The target is a pentapeptide repeat-containing protein from Cyanophyceae, and the binder is an antibody Fv made of one heavy and one light variable domain. Nobody has measured binding here: the structures and the effects of every mutation are computed by a structure prediction model.

Target sequence: MKIDVQELLRQYAAGTRNFHRANLIGVDLRGVDLRAADLSGANLIGANLSTANLTDANLSRADLSRADLKRAHLNQTNLREANLNGADLSRANLARANLSAANLSRANLNEANLTGAQMPDGKFYQIPE

Starting design: VH: EVQLQQSGAELVKPGASVKISCKASGYTFTDYFMNWVKQSRGKSLEWIGYINPYDGKTNYNQRFKGKATLTVDKSSSTAYIQLNSLTSEDSAVYYCARYADDPPGVMGYWGQGTSVTVSS VL: DIVMTQTTSSLSASLGDRVTISCRASQDVSILLNWYQQKPDGTVKLLLYYAKRLFSGVPSRFSGSGSGTDYSLTISNLEPEDIATYYCQQDYSEPGTFGGGTKLEIK

Predicted starting complex, target first:
Amino acid sequence: MKIDVQELLRQYAAGTRNFHRANLIGVDLRGVDLRAADLSGANLIGANLSTANLTDANLSRADLSRADLKRAHLNQTNLREANLNGADLSRANLARANLSAANLSRANLNEANLTGAQMPDGKFYQIPE
Amino acid sequence: EVQLQQSGAELVKPGASVKISCKASGYTFTDYFMNWVKQSRGKSLEWIGYINPYDGKTNYNQRFKGKATLTVDKSSSTAYIQLNSLTSEDSAVYYCARYADDPPGVMGYWGQGTSVTVSS
Amino acid sequence: DIVMTQTTSSLSASLGDRVTISCRASQDVSILLNWYQQKPDGTVKLLLYYAKRLFSGVPSRFSGSGSGTDYSLTISNLEPEDIATYYCQQDYSEPGTFGGGTKLEIK
Repeated sequence: MKIDVQELLRQYAAGTRNFHRANLIGVDLRGVDLRAADLSGANLIGANLSTANLTDANLSRADLSRADLKRAHLNQTNLREANLNGADLSRANLARANLSAANLSRANLNEANLTGAQMPDGKFYQIPE
Repeated sequence: EVQLQQSGAELVKPGASVKISCKASGYTFTDYFMNWVKQSRGKSLEWIGYINPYDGKTNYNQRFKGKATLTVDKSSSTAYIQLNSLTSEDSAVYYCARYADDPPGVMGYWGQGTSVTVSS
Repeated sequence: DIVMTQTTSSLSASLGDRVTISCRASQDVSILLNWYQQKPDGTVKLLLYYAKRLFSGVPSRFSGSGSGTDYSLTISNLEPEDIATYYCQQDYSEPGTFGGGTKLEIK
């Protein structure tokens, strides 16, 4: 069932953090504060999350294919097994994010901060020489 | 204003190679992936692959591996496709297409196309 | 590869008409479906993405609908510049594949 974005944000402001498997296909969440939200397994295909604050959020197994995550705050975000196929993560802050087993096919990571991130192969990000 | 200007039509012999250029202007060349698309006469479009001009990494449709090679020249803001071992099946119009900023991952801006004719 | 089918290869309509162009995917593409216009001179433009979202600068007389495997493009109030071939493309699975096109002529 697709969730109304205004209702989701009202619930978040009221203290709700569990949005497990939420249907958020194509929604506009630009610049929203969803810190520490449980969005595990959520359907975020084509969602606009540019500049959103997802610090400490759980996005494990979420479908973020084609999501706009430009300049998103993804610090310490759990992205294990997330689908990020074709997502735009340019200039996102992914410091200490967990991307193990994530699908980064066609993802744009230009200028992203990957300091301390765990990469899809399970190894920690190494700054290129 | 985003502009993608492709090189002119090519008439080539079977077995030869051809290199087509796509000169970009009106944006930061390294910020967006560049795609290439083939259209044979009277037929639909086929996605060939893309290149990330920032780091030069490519991704190809398996049908075009070994046929097409994508490169970029950052200093001239130009993307290239080289087609090898040409046959009559390679006769087509070839387009470059940049991904849009909004939405990401969708080919929002297209070059004018370059016709390649392979004649025996 | 996902096969995209546009069973109608050509249409004729009058100025001011409403036309609908159909597109069927061989499997569920989860609204990751784009529509392109190709003018007779070869110029290609993106019209719609995510099945129904208008790309920047596209007139509101273009609209899209559908989900799963069945999608359509509707052009209302046809104008002379709408003479073109219209292609759907799924963008769910690599490689992104195109339908065979529907050529629109205005009589």

Residues are numbered sequentially along each chain, not by an antibody scheme.

The starting design sits on a patch of target loops rich in charged and polar residues. On the heavy side, F33 lies against the target's R106 and N108, Y50 against R106, and Y54 against N110 and E111. Heavy D101 pairs with the target's K70, while P104 rests on D68 and D88. On the light side, I31 and L32 cover the target's I25 and I45, Y50 and R53 reach backbone at R66 and G26, and D91 forms salt bridges with R66 and R106. Two heavy-chain acids, D31 and D102, sit near target acids, E111 and D68.

Step 1: heavy 33 and light 30

The mutations are F to I at heavy position 33 and S to T at light position 30. Together they are expected to lower affinity for the target by a large margin, so the running best stays as it is. Heavy F33 starts out against the target's R106 and N108, while light S30 only grazes I45. The model places neither new side chain with confidence, so the replacement contacts can't be read. Losing the aromatic ring at heavy 33 may matter, but this pair can't separate the two changes.

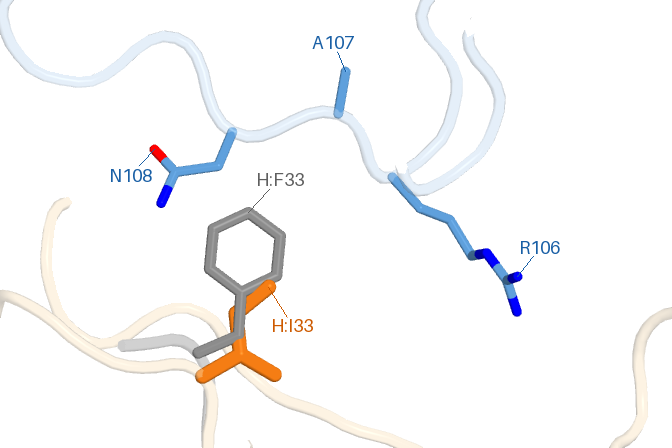
Heavy F to I at position 33, with the old side chain in gray, the new one in orange and the target's R106, A107 and N108 in blue. Only one of the repeated predictions is pictured each time, with dashes for its possible hydrogen bonds; only those that persist from model to model count as bonds in the text.

Step 2: heavy 104

The mutation is P to I at position 104 of the heavy chain, in CDR-H3. By the model's reckoning, this variant is a weaker binder than the running best, and the mutation is dropped. The original proline lies against the target's D68 and D88. The isoleucine has no reliable placement, so the contacts don't say what goes wrong. One possible reason is that proline's rigidity helps hold the loop in shape, which isoleucine can't do.

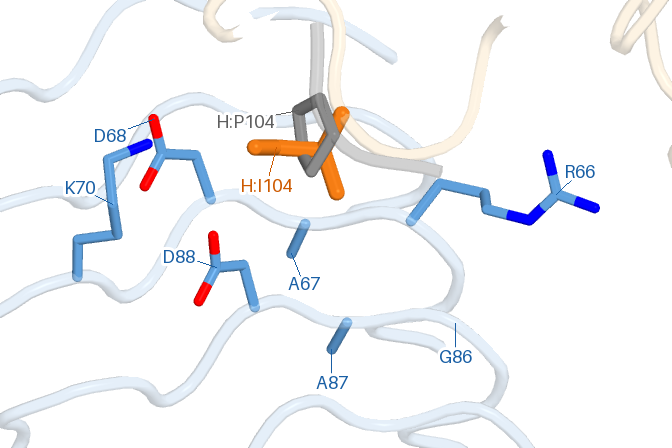
Heavy P to I at position 104, beside the target's D68, K70 and D88.

Step 3: heavy 54

The mutation is Y to L at position 54 of the heavy chain, in CDR-H2. When you put it into the binder, predicted affinity for the target falls, and the running best keeps its tyrosine. That tyrosine covers the target's N110 and E111, both polar. Leucine's position is uncertain in the model. It is smaller, with neither a ring nor a hydroxyl, so it is probably a poorer partner for a polar surface.

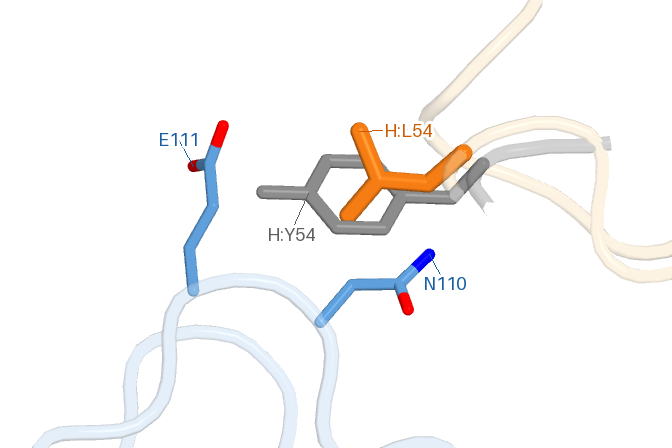
Heavy Y to L at position 54, facing the target's N110 and E111.

Step 4: heavy 33 alone

The mutation is F to I at heavy position 33, this time with light S30 left alone. The variant is likely to bind the target far less avidly than the running best, and it is not kept. Phenylalanine touches the target's R106 and N108; isoleucine again has no dependable pose. This step isolates the heavy-chain change, which is enough by itself for a large predicted loss. The likely reason is that a flat aromatic ring covers an arginine and an asparagine better than a branched aliphatic chain does.

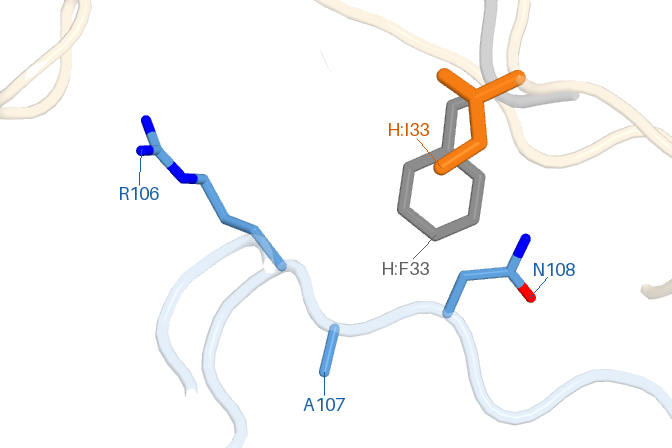
Heavy F to I at position 33 on its own, with the target's R106, A107 and N108.

Step 5: light 50

The mutation is Y to F at position 50 of the light chain, in CDR-L2. It is expected to raise affinity for the target, and it is carried forward. The tyrosine rests on the target's G46, and its side chain hydrogen-bonds to the backbone of R66. Phenylalanine stays on G46 and also lies against R66, but gives up the hydrogen bond. Light I31 loses its contact with the target's I25 as well. The ring is common to both versions, and the contacts don't clearly explain the gain.

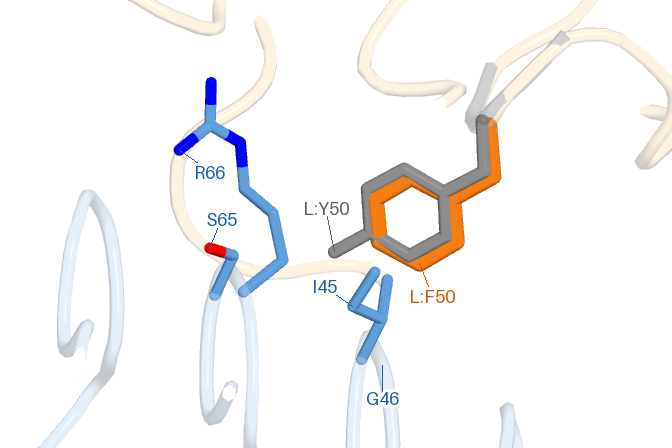
Light Y to F at position 50, the old binder laid onto the new pose, near the target's G46 and R66.

Step 6: heavy 50 and light 92

The mutations are Y to Q at heavy position 50 and Y to R at light position 92. By the model's reckoning, this variant is a far stronger binder than the running best, and both mutations are carried forward. Heavy Q50 still lies against the target's R106, as the tyrosine did. Light Y92 offers only a backbone hydrogen bond to N85, whereas R92 forms a salt bridge with D63 and a hydrogen bond to S65. Light I31 regains I25, though light D91 loses some of its contacts around R66 and R106. The new pairing of opposite charges is a plausible source of the gain, but the two mutations aren't tested apart.

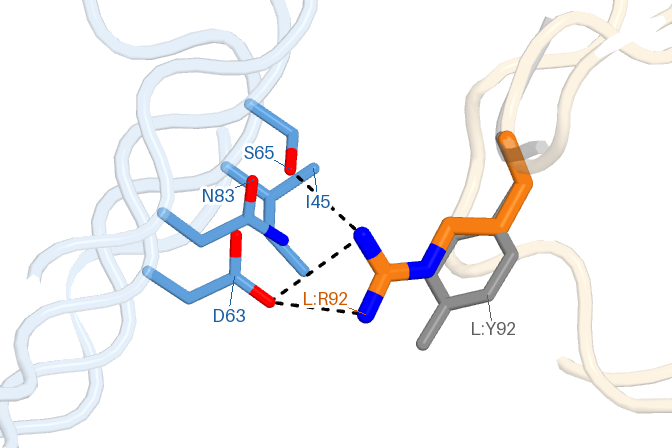
Light Y to R at position 92, the old binder laid onto the new pose, with the target's D63 and S65.

Step 7: light 30 and light 50

The mutations are S to E at light position 30 and F back to Y at light position 50. When you put them into the binder, predicted affinity for the target roughly holds, and the running best is unchanged. Light E30 now rests on the target's I45, which serine only grazed. Y50 keeps G46 and recovers the hydrogen bond to the backbone of R66. Against that, heavy D101 loses its salt bridge with K70, and heavy G105 its backbone hydrogen bond to R66. These gains and losses may offset each other.

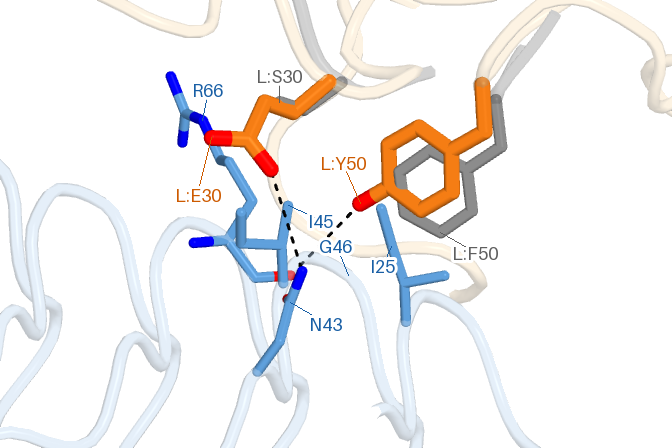
Light F to Y at position 50 and S to E at position 30, near the target's I45, G46 and R66.

Step 8: light 30 alone

The mutation is S to E at light position 30, with light F50 kept. The variant is likely to bind the target about as well as the running best, so it is not adopted. Glutamate again lies against the target's I45, and heavy D101 again loses its salt bridge with K70. The added contact probably brings little because isoleucine is nonpolar and offers a negative charge no partner.

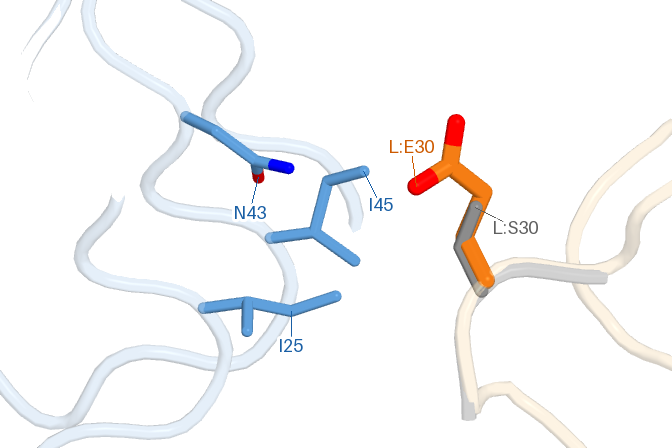
Light S to E at position 30, beside the target's I25, N43 and I45.

Step 9: light 91

The mutation is D to R at position 91 of the light chain, in CDR-L3. It is expected to lower affinity for the target by a large margin, and the aspartate stays. D91 holds salt bridges with two target arginines, R66 and R106. The new arginine isn't placed with confidence, but its charge is the wrong one for this spot: a positive side chain would most likely be repelled where a negative one was attracted.

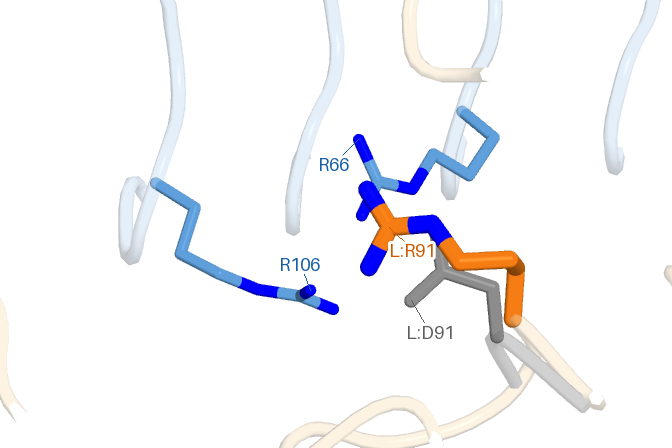
Light D to R at position 91, the variant laid onto the earlier design's pose, with the target's R66 and R106.

Step 10: light 30 and light 53

The mutations are S to E at light position 30 and R to K at light position 53. By the model's reckoning, this variant is about as good a binder as the running best, and neither mutation is adopted. E30 takes up its contact with the target's I45 once more. K53 keeps the hydrogen bond that R53 makes to the backbone of G26. Both residues are long and positively charged, which may be why the swap is tolerated.

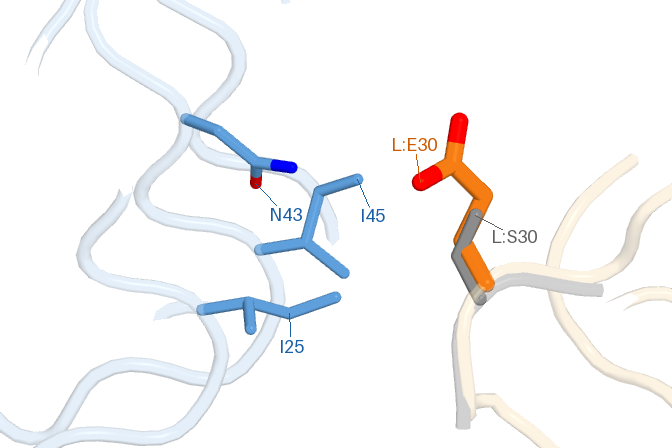
Light S to E at position 30, shown with the target's I25, N43 and I45.

Step 11: light 30 and light 91

The mutations are S to D at light position 30 and D to G at light position 91. When you put them into the binder, predicted affinity for the target falls sharply, and the running best stands. D30 gains contact with the target's I45. G91 keeps only a backbone hydrogen bond to R66, so the salt bridges with R66 and R106 are gone, as is the one between heavy D101 and K70. Removing the negative charge at light 91 is the likelier cause, though the pair doesn't prove it.

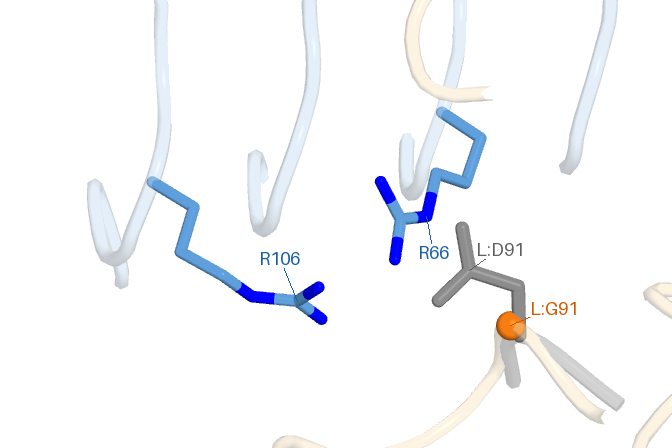
Light D to G at position 91, facing the target's R66 and R106.

Step 12: heavy 99, light 50 and light 96

The mutations are Y to H at heavy position 99, F to Y at light position 50 and G to S at light position 96. The variant is likely to bind the target more avidly than the running best, and all three are carried forward. Light Y50 regains its hydrogen bond to the backbone of R66 while staying on G46. H99 makes only slight contact with R66, as the tyrosine did, and S96 just reaches R106. Elsewhere, light S30 settles on I45 and light E94 hydrogen-bonds to N85, while heavy D101 loses its salt bridge with K70. The contacts don't show which mutation is responsible.

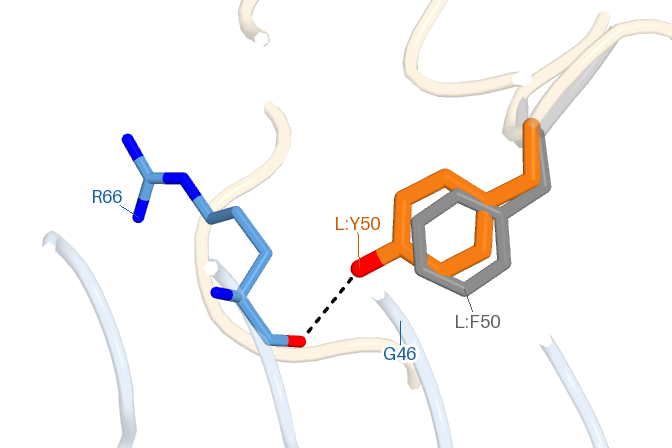
Light F to Y at position 50, with the target's G46 and R66.

Step 13: heavy 102, heavy 104 and light 94

The mutations are D to E at heavy position 102, P to Q at heavy position 104 and E to D at light position 94. Together they are expected to lower affinity for the target, and none is kept. Heavy E102 gains a hydrogen bond to N48 but remains near the acidic D68. Q104 leaves D68, holds D88 and adds N108. Light D94 keeps the salt bridge with R106 but loses hydrogen bonds to N85 and S105. Its shorter side chain may explain that last loss; the overall drop can't be assigned to one mutation.

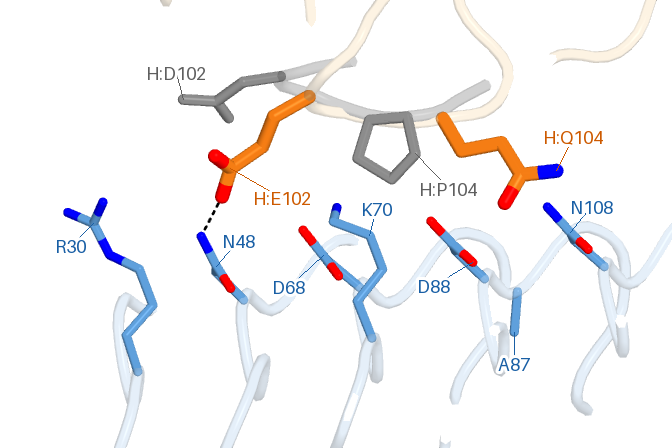
Heavy P to Q at position 104 and D to E at position 102, near the target's N48, D68, D88 and N108.

Step 14: heavy 33 and heavy 105

The mutations are F to M at heavy position 33 and G to L at heavy position 105. By the model's reckoning, this variant is a far weaker binder than the running best, and it is set aside. M33 keeps N108 but loses A107. L105 lies against R66, G86, A87 and D88, where glycine made only slight contact with R66. Meanwhile light E94 loses its salt bridge with R106 and its hydrogen bond to N85. The extra leucine contacts evidently don't compensate, and loss of the ring at heavy 33 may contribute.

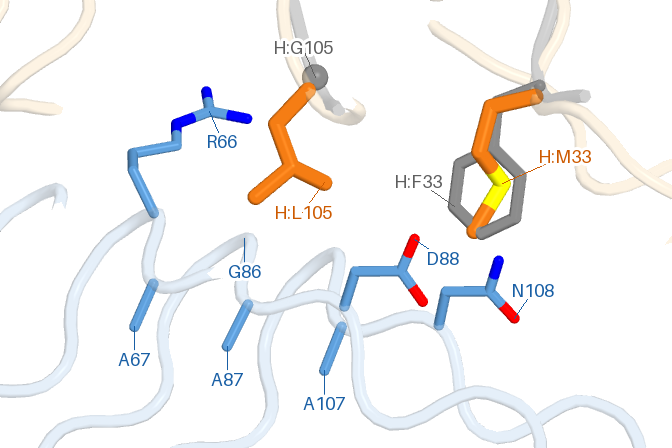
Heavy G to L at position 105 and F to M at position 33, with the target's R66, A87, D88 and N108.

Step 15: heavy 50, heavy 99 and light 92

The mutations are Q to Y at heavy position 50, H to N at heavy position 99 and R to F at light position 92. When you put them into the binder, predicted affinity for the target falls, and the running best is retained. Heavy Y50 stays against R106, and N99 has no lasting contact. Light F92 loses the salt bridge with D63 and the hydrogen bond to S65, keeping only slight contact with N85 and R106. An uncharged ring can't replace arginine's pairing with D63, a likely part of the loss, though three mutations move together.

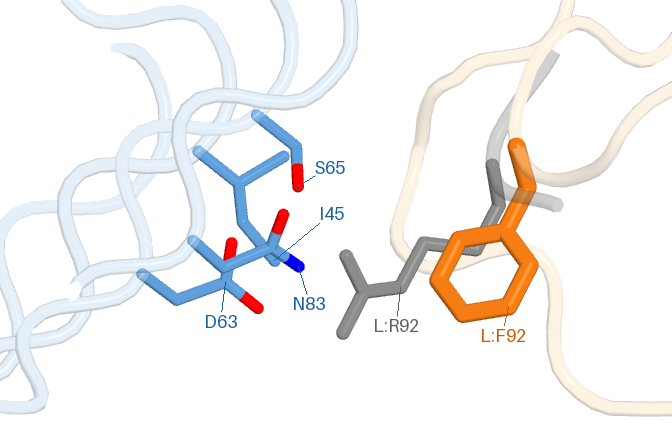
Light R to F at position 92, beside the target's D63, S65 and N83.

Step 16: light 32

The mutation is L to F at position 32 of the light chain, in CDR-L1. The variant is likely to bind the target far less avidly than the running best, and leucine stays. Phenylalanine keeps I45 and R66 and adds G46. Salt bridges even appear between heavy D31 and the target's R91, and between heavy D101 and K70. But light S30 leaves I45, and light E94 loses its hydrogen bonds to N85 and S105. The bulkier ring may disturb its surroundings; the contacts alone don't account for so large a drop.

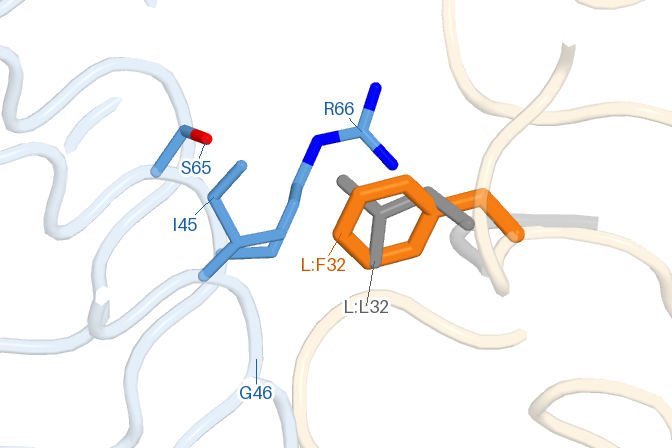
Light L to F at position 32, with the target's I45, G46 and R66.

The overall best is the design from step 12, predicted to bind far more strongly than the start. It differs by Q50 and H99 in the heavy chain and R92 and S96 in the light chain; light position 50 is tyrosine again.

Final design: VH: EVQLQQSGAELVKPGASVKISCKASGYTFTDYFMNWVKQSRGKSLEWIGQINPYDGKTNYNQRFKGKATLTVDKSSSTAYIQLNSLTSEDSAVYYCARHADDPPGVMGYWGQGTSVTVSS VL: DIVMTQTTSSLSASLGDRVTISCRASQDVSILLNWYQQKPDGTVKLLLYYAKRLFSGVPSRFSGSGSGTDYSLTISNLEPEDIATYYCQQDRSEPSTFGGGTKLEIK

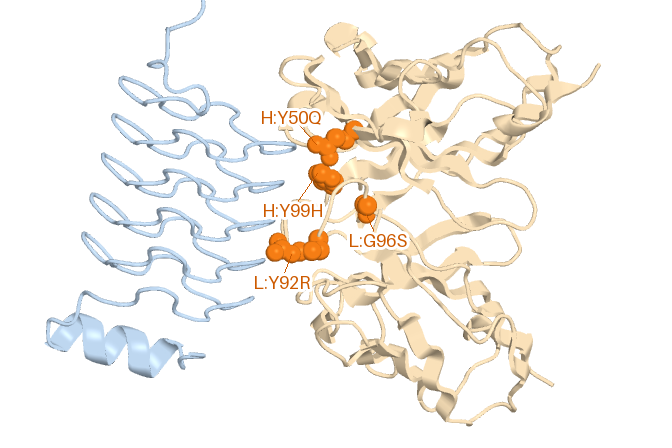
The whole final complex, target in pale blue and binder in pale orange, with the side chains that differ from the start as orange spheres.

What this target wants from a binder

The predictions favor charge matching around the target's arginines. Light D91 is the clearest case: arginine there is heavily penalized, and glycine fares badly in a pair. Light E94 also serves R106, and shortening it to aspartate appears only in a losing trio. Light R92 suits D63 on the same logic, although it arrives with heavy Q50 and leaves in a group.

The heavy chain wants an aromatic residue at 33, where isoleucine alone costs a great deal, and tyrosine at 54 rather than leucine. Keep proline at 104, and be wary of filling heavy 105, since leucine there has been tried only alongside a change at 33. In the light chain, keep leucine at 32; a larger ring is strongly disfavored despite its added contact.

Other positions are more forgiving. Light 50 accepts tyrosine or phenylalanine, light 53 appears to accept arginine or lysine, and light 30 gains nothing from glutamate. The benefits of heavy H99 and light S96 rest on one shared step and remain unproven individually. Above all, don't count contacts: several variants gain them and are still predicted to bind worse.